Q: The target is an SRPBCC domain-containing protein from a Leptospiraceae bacterium: MALLDRAKEEVRAEIYEVEVIRASVREVFEAMTNARIIDEWGAGPSRFQARPGGKFFLWDGEMFGMVCEVQAPVRIVYTLREHWWDPDWKDSMVCWTLKEVDRGTELTLSHSGLPGRKVREAHRDGWGEYFLGPMKAYLEYSRS

The starting design is an 82-residue minibinder: SPEEDFDFSSFNDEARAALRALFRRIAAEGGFTERADRRLKGLALRLFYKGLVNDEQFDAIMEGASEIYREAARREREARRR

Here is the predicted structure of the unmutated complex.
Amino acid sequence: MALLDRAKEEVRAEIYEVEVIRASVREVFEAMTNARIIDEWGAGPSRFQARPGGKFFLWDGEMFGMVCEVQAPVRIVYTLREHWWDPDWKDSMVCWTLKEVDRGTELTLSHSGLPGRKVREAHRDGWGEYFLGPMKAYLEYSRS
Amino acid sequence: SPEEDFDFSSFNDEARAALRALFRRIAAEGGFTERADRRLKGLALRLFYKGLVNDEQFDAIMEGASEIYREAARREREARRR
Repeated sequence: MALLDRAKEEVRAEIYEVEVIRASVREVFEAMTNARIIDEWGAGPSRFQARPGGKFFLWDGEMFGMVCEVQAPVRIVYTLREHWWDPDWKDSMVCWTLKEVDRGTELTLSHSGLPGRKVREAHRDGWGEYFLGPMKAYLEYSRS
Repeated sequence: SPEEDFDFSSFNDEARAALRALFRRIAAEGGFTERADRRLKGLALRLFYKGLVNDEQFDAIMEGASEIYREAARREREARRR
């Protein structure tokens, strides 16, 4: 069941990224879901209610959504939209899974339902530049 | 200055006005930071999906933002080495 679900996510995802981060699963999960830590590594001002139905925003409301599923510390699913998206556009869907590996945590991003090719390409670049890169650097080298 | 380096000539009045307004806000907020880069690229997407810019104009905004941001970052590193 879990392997089939992951394969379906890979095939359906418009953005699929895997990072290995030299930190524990709990540390990575907290960096993604604890607003104080999110603000420290660079995606703040933020708010994050890490529970089903909880709301969140990143970068002072530039992106926001609602949490759909939480299996702390190994999985979180939430909707995501940018503040300028047309109200008639459906929210995109983001799934994060975290797995313990020898060198830390294997973090997998699956992002689907983006409202067009240019938005998809911009988000692919933005995940690396504005989210994954800074968070990985924080967790591996720059905790305060 | 990033506004002086950006070519506004190909854009219609509405797109040009939105771009100039954002550049002025960026300057007032302290220059071309990561936040400025994100906002300019978001504006490019919004203008494109509203039909106010075409593919070539969209690409020009995206590339211009990246070039300006990279140059701003390079100058910041040089100033710190002095």

How does it sit on the target?

A: All structures and binding effects here are computed predictions, with no laboratory measurement behind them. The binder's second helix supplies most of the interface. At one end, its E34 and D37 meet target Y130, R38 lies against target W59 and Y130, and R38 and R39 form salt bridges with target E62. Farther along, binder L45, R46, F48 and Y49 cover a patch made of target W84, W89, K118, V119 and A122. From the third helix, D55 and F58 reach target K118.

Q: What happens with R to E at position 38 and L to I at position 45?

A: This mutant is predicted to weaken binding greatly, so the starting design remains the parent sequence, the one each new mutant is built from. No reliable bound arrangement emerges. Glutamate would face target E62 with a like charge, and isoleucine branches closer to the backbone than leucine, which may fit poorly beside target W84. Either could be responsible.

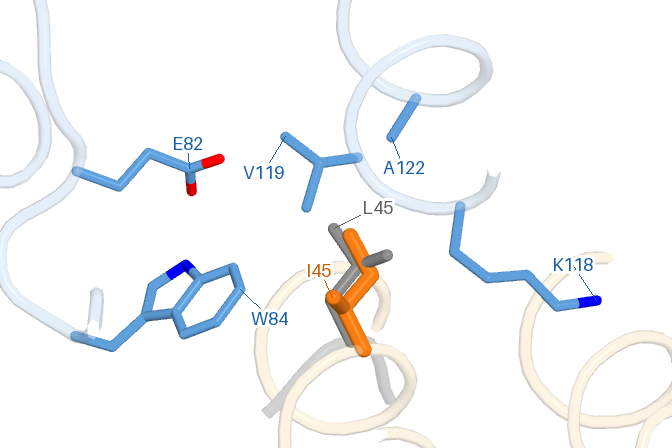
L to I at position 45 near target E82, W84, K118, V119 and A122, with the old side chain gray, the new one orange and target residues blue. Only one of the repeated predictions is pictured each time, with dashes for its possible hydrogen bonds; a bond that most other predictions lack is treated as absent in the text.

Q: And G to S at position 42 with F to Y at position 48?

A: The pair is predicted to strengthen binding and becomes the parent sequence. Glycine only grazes target W84, whereas serine hydrogen bonds to both W84 and E82. Tyrosine rests against target K118 as phenylalanine does, and the salt bridge to that lysine passes from binder D55 to D59. The new hydrogen bonds are a plausible cause, though neither replacement is tested alone.

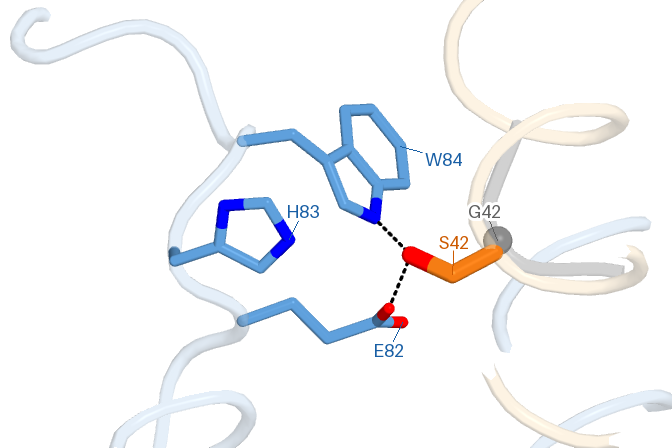
G to S at position 42, with target E82, H83 and W84.

Q: What about R to K at position 39 and L to M at position 45?

A: Binding is predicted to weaken sharply, and neither is kept. Lysine loses arginine's salt bridge to target E62, while methionine retains target W84, K118 and V119 but misses A122. Binder D37 and R38 also lose touch with target Y130, suggesting that these conservative replacements disturb how the helix sits.

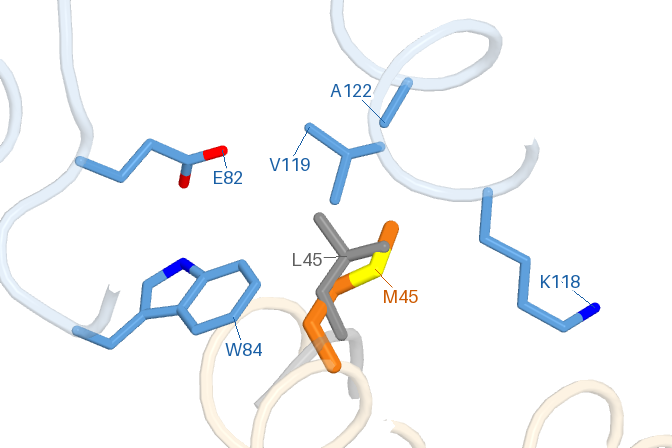
L to M at position 45 among target E82, W84, K118, V119 and A122.

Q: How do D to E at position 55 and F to E at position 58 fare?

A: Predicted binding is about the same, so the parent sequence stays. In the third helix, E55 trades a marginal contact with target K118 for a salt bridge to target R117. E58 still lies along K118 and now pairs with its charge. Those gains may be offset as binder R39 loses its bridge to target E62 and binder L45 leaves target V119.

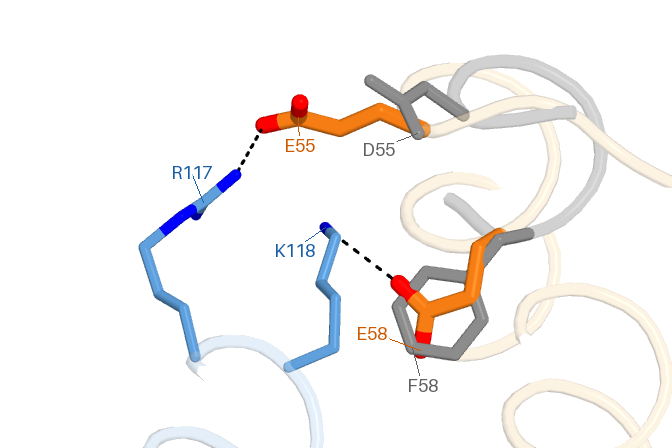
D to E at position 55 and F to E at position 58, beside target R117 and K118.

Q: What comes of S to V at position 42 with D to S at position 55?

A: Together they are predicted to weaken binding and are dropped. Valine touches target W84 but has no hydroxyl to preserve serine's hydrogen bonds to W84 and E82. Binder S55 gains a hydrogen bond to target K118. Losing the polar contacts may matter, but the two effects cannot be separated.

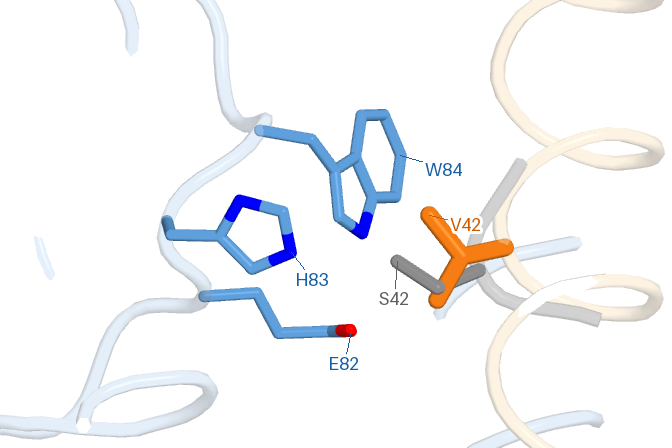
S to V at position 42, near target E82, H83 and W84.

Q: And D to L at position 37 with L to Y at position 45?

A: These are predicted to weaken binding severely, leaving the parent sequence in place. The mutant has no dependable placement on the target, so any explanation is inference. Leucine cannot supply aspartate's hydrogen bond to target Y130, and tyrosine may be too bulky for the space between target W84 and A122.

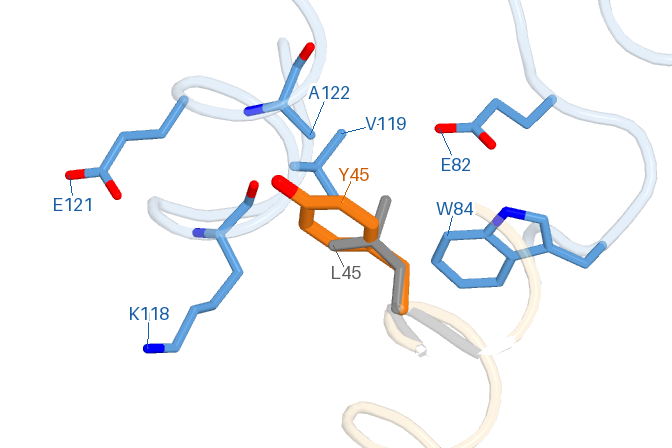
L to Y at position 45, overlaid on the parent sequence's pose, with target E82, W84, K118, V119, E121 and A122.

Q: What does R to K at position 35 do?

A: It leaves predicted binding essentially unchanged and is not adopted. Arginine only brushes target D60 and E62, and lysine only brushes E62, consistent with a peripheral position.

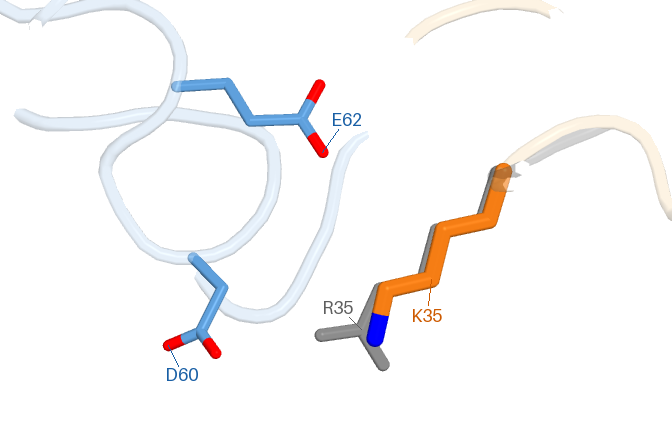
R to K at position 35, beside target D60 and E62.

Q: What about R to A at position 38?

A: This replacement alone is predicted to weaken binding greatly, and it is discarded. No trustworthy complex results. Alanine is too short to cover target W59 and Y130 and has no charge for target E62, so it probably removes an anchor.

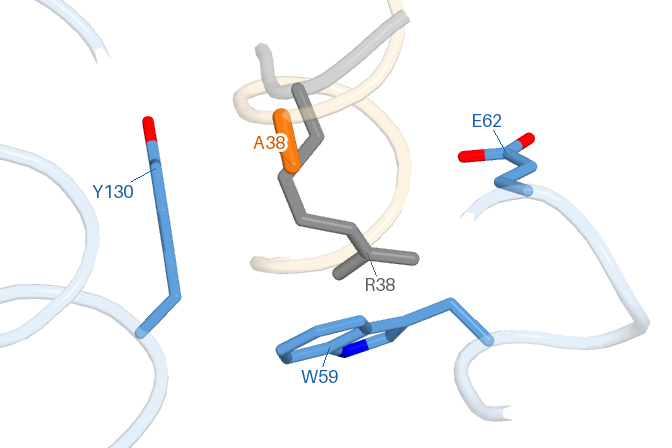
R to A at position 38, with target W59, E62 and Y130.

Q: And R to K at position 38?

A: Binding is predicted to hold roughly steady, and the parent sequence keeps arginine. Lysine preserves the contacts with target W59 and Y130 and the salt bridge to E62, while binder R35 also engages W59 and E62. A long chain ending in a positive charge seems to suit this site, where aromatic rings neighbor an acid.

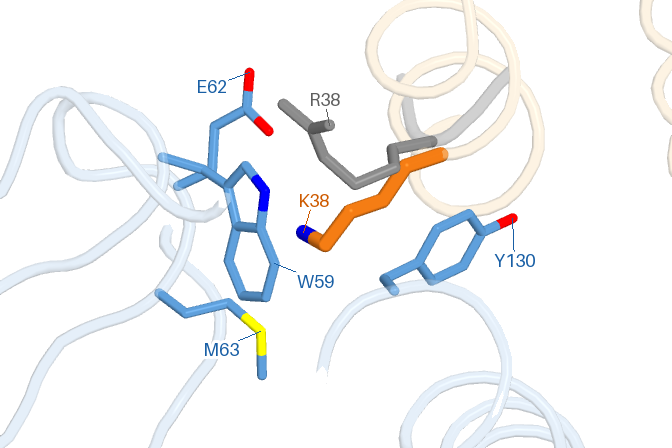
R to K at position 38, with target W59, E62, M63 and Y130.

Q: How about R to H at position 38 with F to L at position 58?

A: The mutant is predicted to weaken binding substantially and is set aside. Histidine, shorter and mostly uncharged, still meets target W59 and Y130 but loses the E62 bridge. Leucine keeps contact with target K118. Binder Y49 gains a hydrogen bond to the backbone of target P115, but binder S42 loses its bond to target W84, and binder L45 leaves target V119 and A122. The missing charge is a likely contributor.

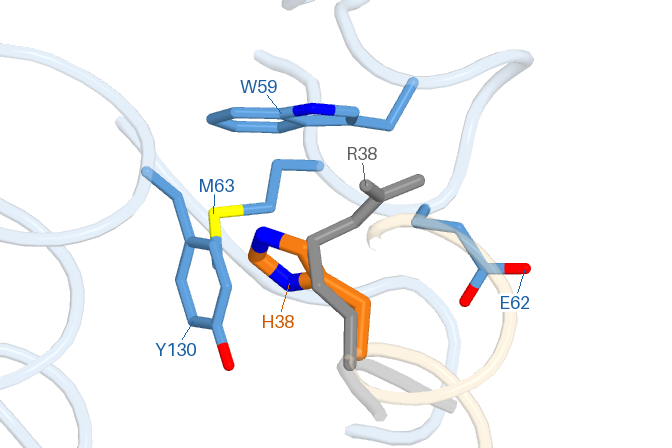
R to H at position 38, near target W59, E62, M63 and Y130.

Q: What follows from Y to I at position 48 and F to L at position 58?

A: They are predicted to weaken binding by a wide margin, so both are dropped. In the parent sequence, both rings lie against target K118. Smaller aliphatic groups may cover its long side chain less well, but the mutant's placement is too uncertain to show this.

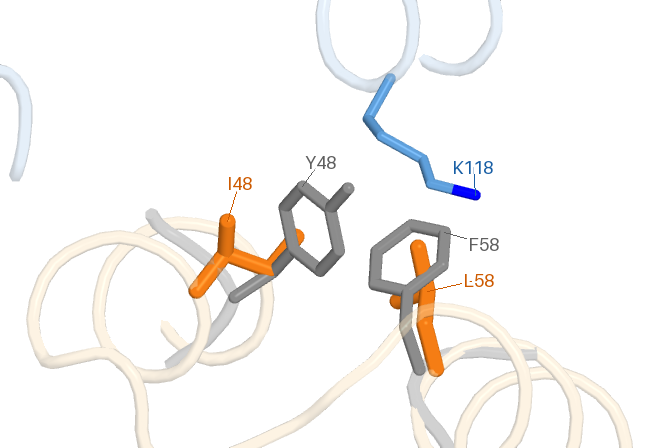
Y to I at position 48 and F to L at position 58, overlaid on the parent sequence's pose, with target K118.

Q: And E to F at position 34 with F to Y at position 58?

A: This combination is predicted to strengthen binding, and both replacements enter the parent sequence. The contacts do not explain why: F34 lacks glutamate's contact with target Y130 and finds no lasting partner, while Y58 meets target K118 as before.

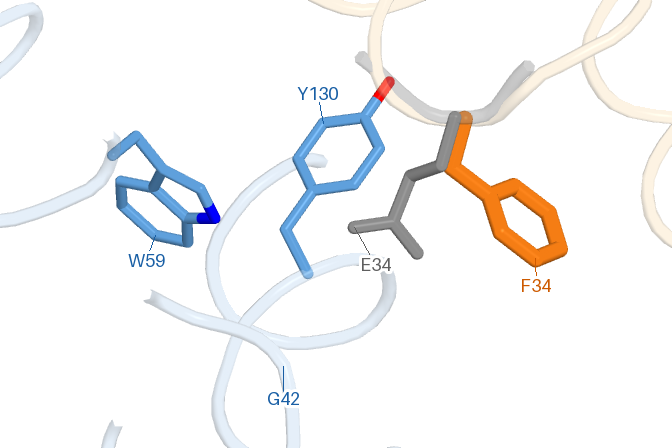
E to F at position 34, with the target's G42, W59 and Y130.

Q: What about R to M at position 39 and Y to L at position 58?

A: Binding is predicted to weaken, and the parent sequence stands. Uncharged methionine gives up the salt bridge to target E62, although binder R35 forms one instead. Leucine still touches target K118, while binder L45 slips from target V119. The lost charge, the lost ring or both could account for it.

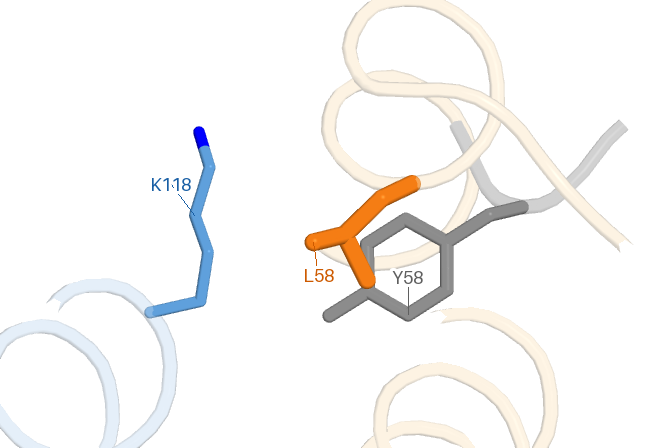
Y to L at position 58, beside target K118.

Q: How does F to L at position 34 turn out?

A: It is predicted to strengthen binding and is carried forward. Leucine settles against target Y130, where phenylalanine makes no consistent contact, although binder K41 loses a hydrogen bond to that tyrosine. The smaller nonpolar side chain probably fits beside the ring more easily.

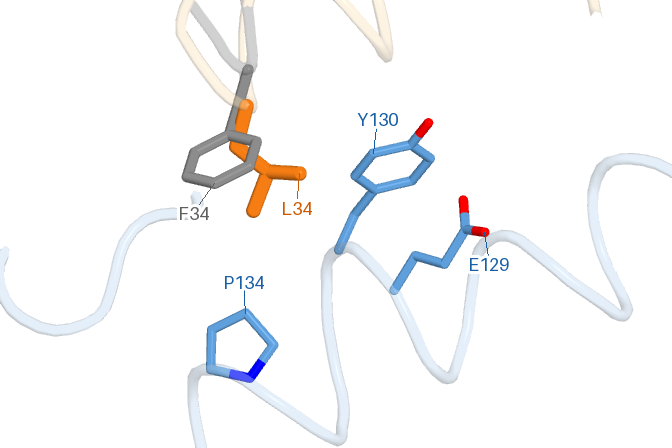
F to L at position 34, with target E129, Y130 and P134.

Q: And R to M at position 46?

A: Little change in binding is predicted, so arginine stays. Both side chains lie against target W84, suggesting that this contact needs no positive charge. Binder R35 also gains a hydrogen bond to the backbone of target W59, without evident benefit.

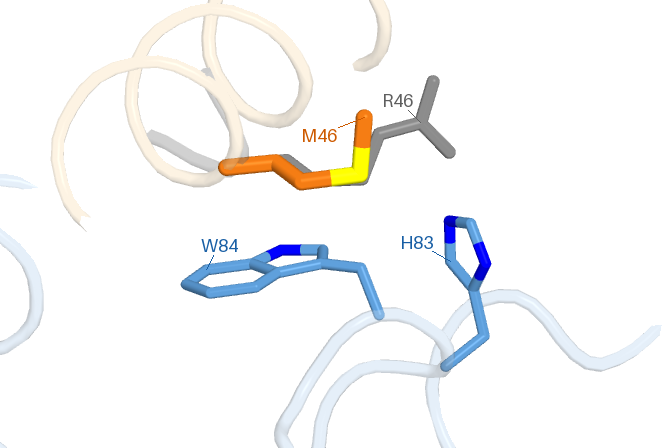
R to M at position 46, near target H83 and W84.

Q: What happens with S to L at position 42 and R to Y at position 46?

A: Predicted binding stays about level, and neither is adopted. Leucine exchanges serine's hydrogen bonds for close contact with target E62 and E82, while tyrosine maintains the contact with target W84. Binder R35 engages target W59, and binder K41 hydrogen bonds to target Y130. Other contacts can apparently make up for serine's.

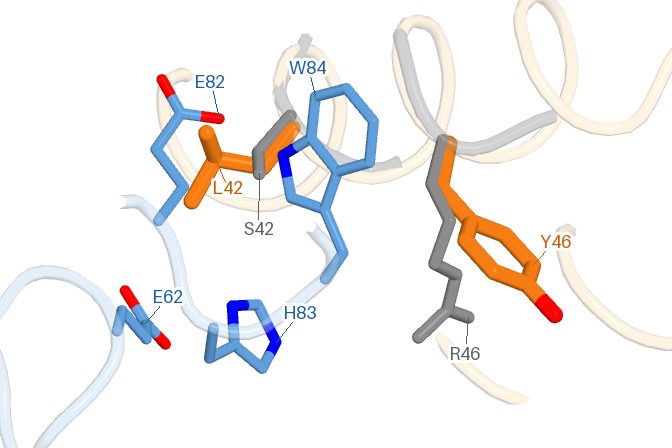
S to L at position 42 and R to Y at position 46, with target E62, E82, H83 and W84.

Q: Which design is best overall?

A: The one carrying E to L at position 34, G to S at position 42, and F to Y at positions 48 and 58. Together these are predicted to strengthen binding greatly over the start, with a confidently modelled interface. Its sequence is: SPEEDFDFSSFNDEARAALRALFRRIAAEGGFTLRADRRLKSLALRLYYKGLVNDEQYDAIMEGASEIYREAARREREARRR

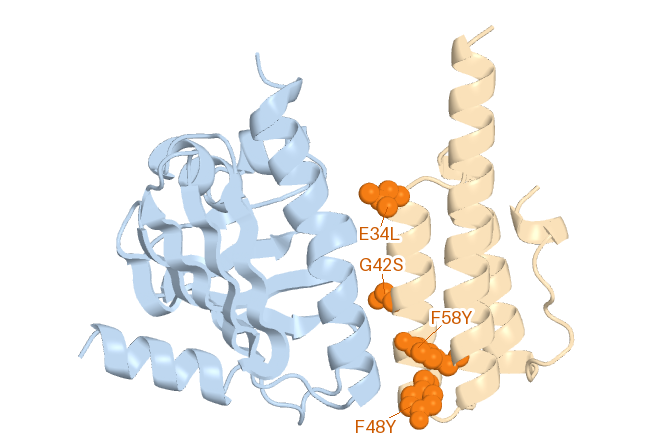
The whole final complex, with the target pale blue, the binder pale orange and side chains that differ from the start as orange spheres.

Q: What does this target want from a binder?

A: The predictions favor a helix spanning two patches. At target W59, E62 and Y130, they favor arginine or lysine at binder position 38, supported by L34, D37 and R39. Around target W84 and K118, they favor leucine at binder position 45, serine at 42, and tyrosines at 48 and 58, though that evidence comes from paired replacements. Binder Y49 reaches across this patch and hydrogen bonds to the backbone of target R117 and K118, but is never varied. Binder positions 35 and 46 tolerate the replacements tried.

The clearest thing to avoid is losing the long, positive side chain at 38. Every mutant that replaces L45 or R39, or puts leucine at 58, is also predicted to weaken binding, always alongside another replacement. Added salt bridges or hydrogen bonds do not by themselves ensure a predicted gain.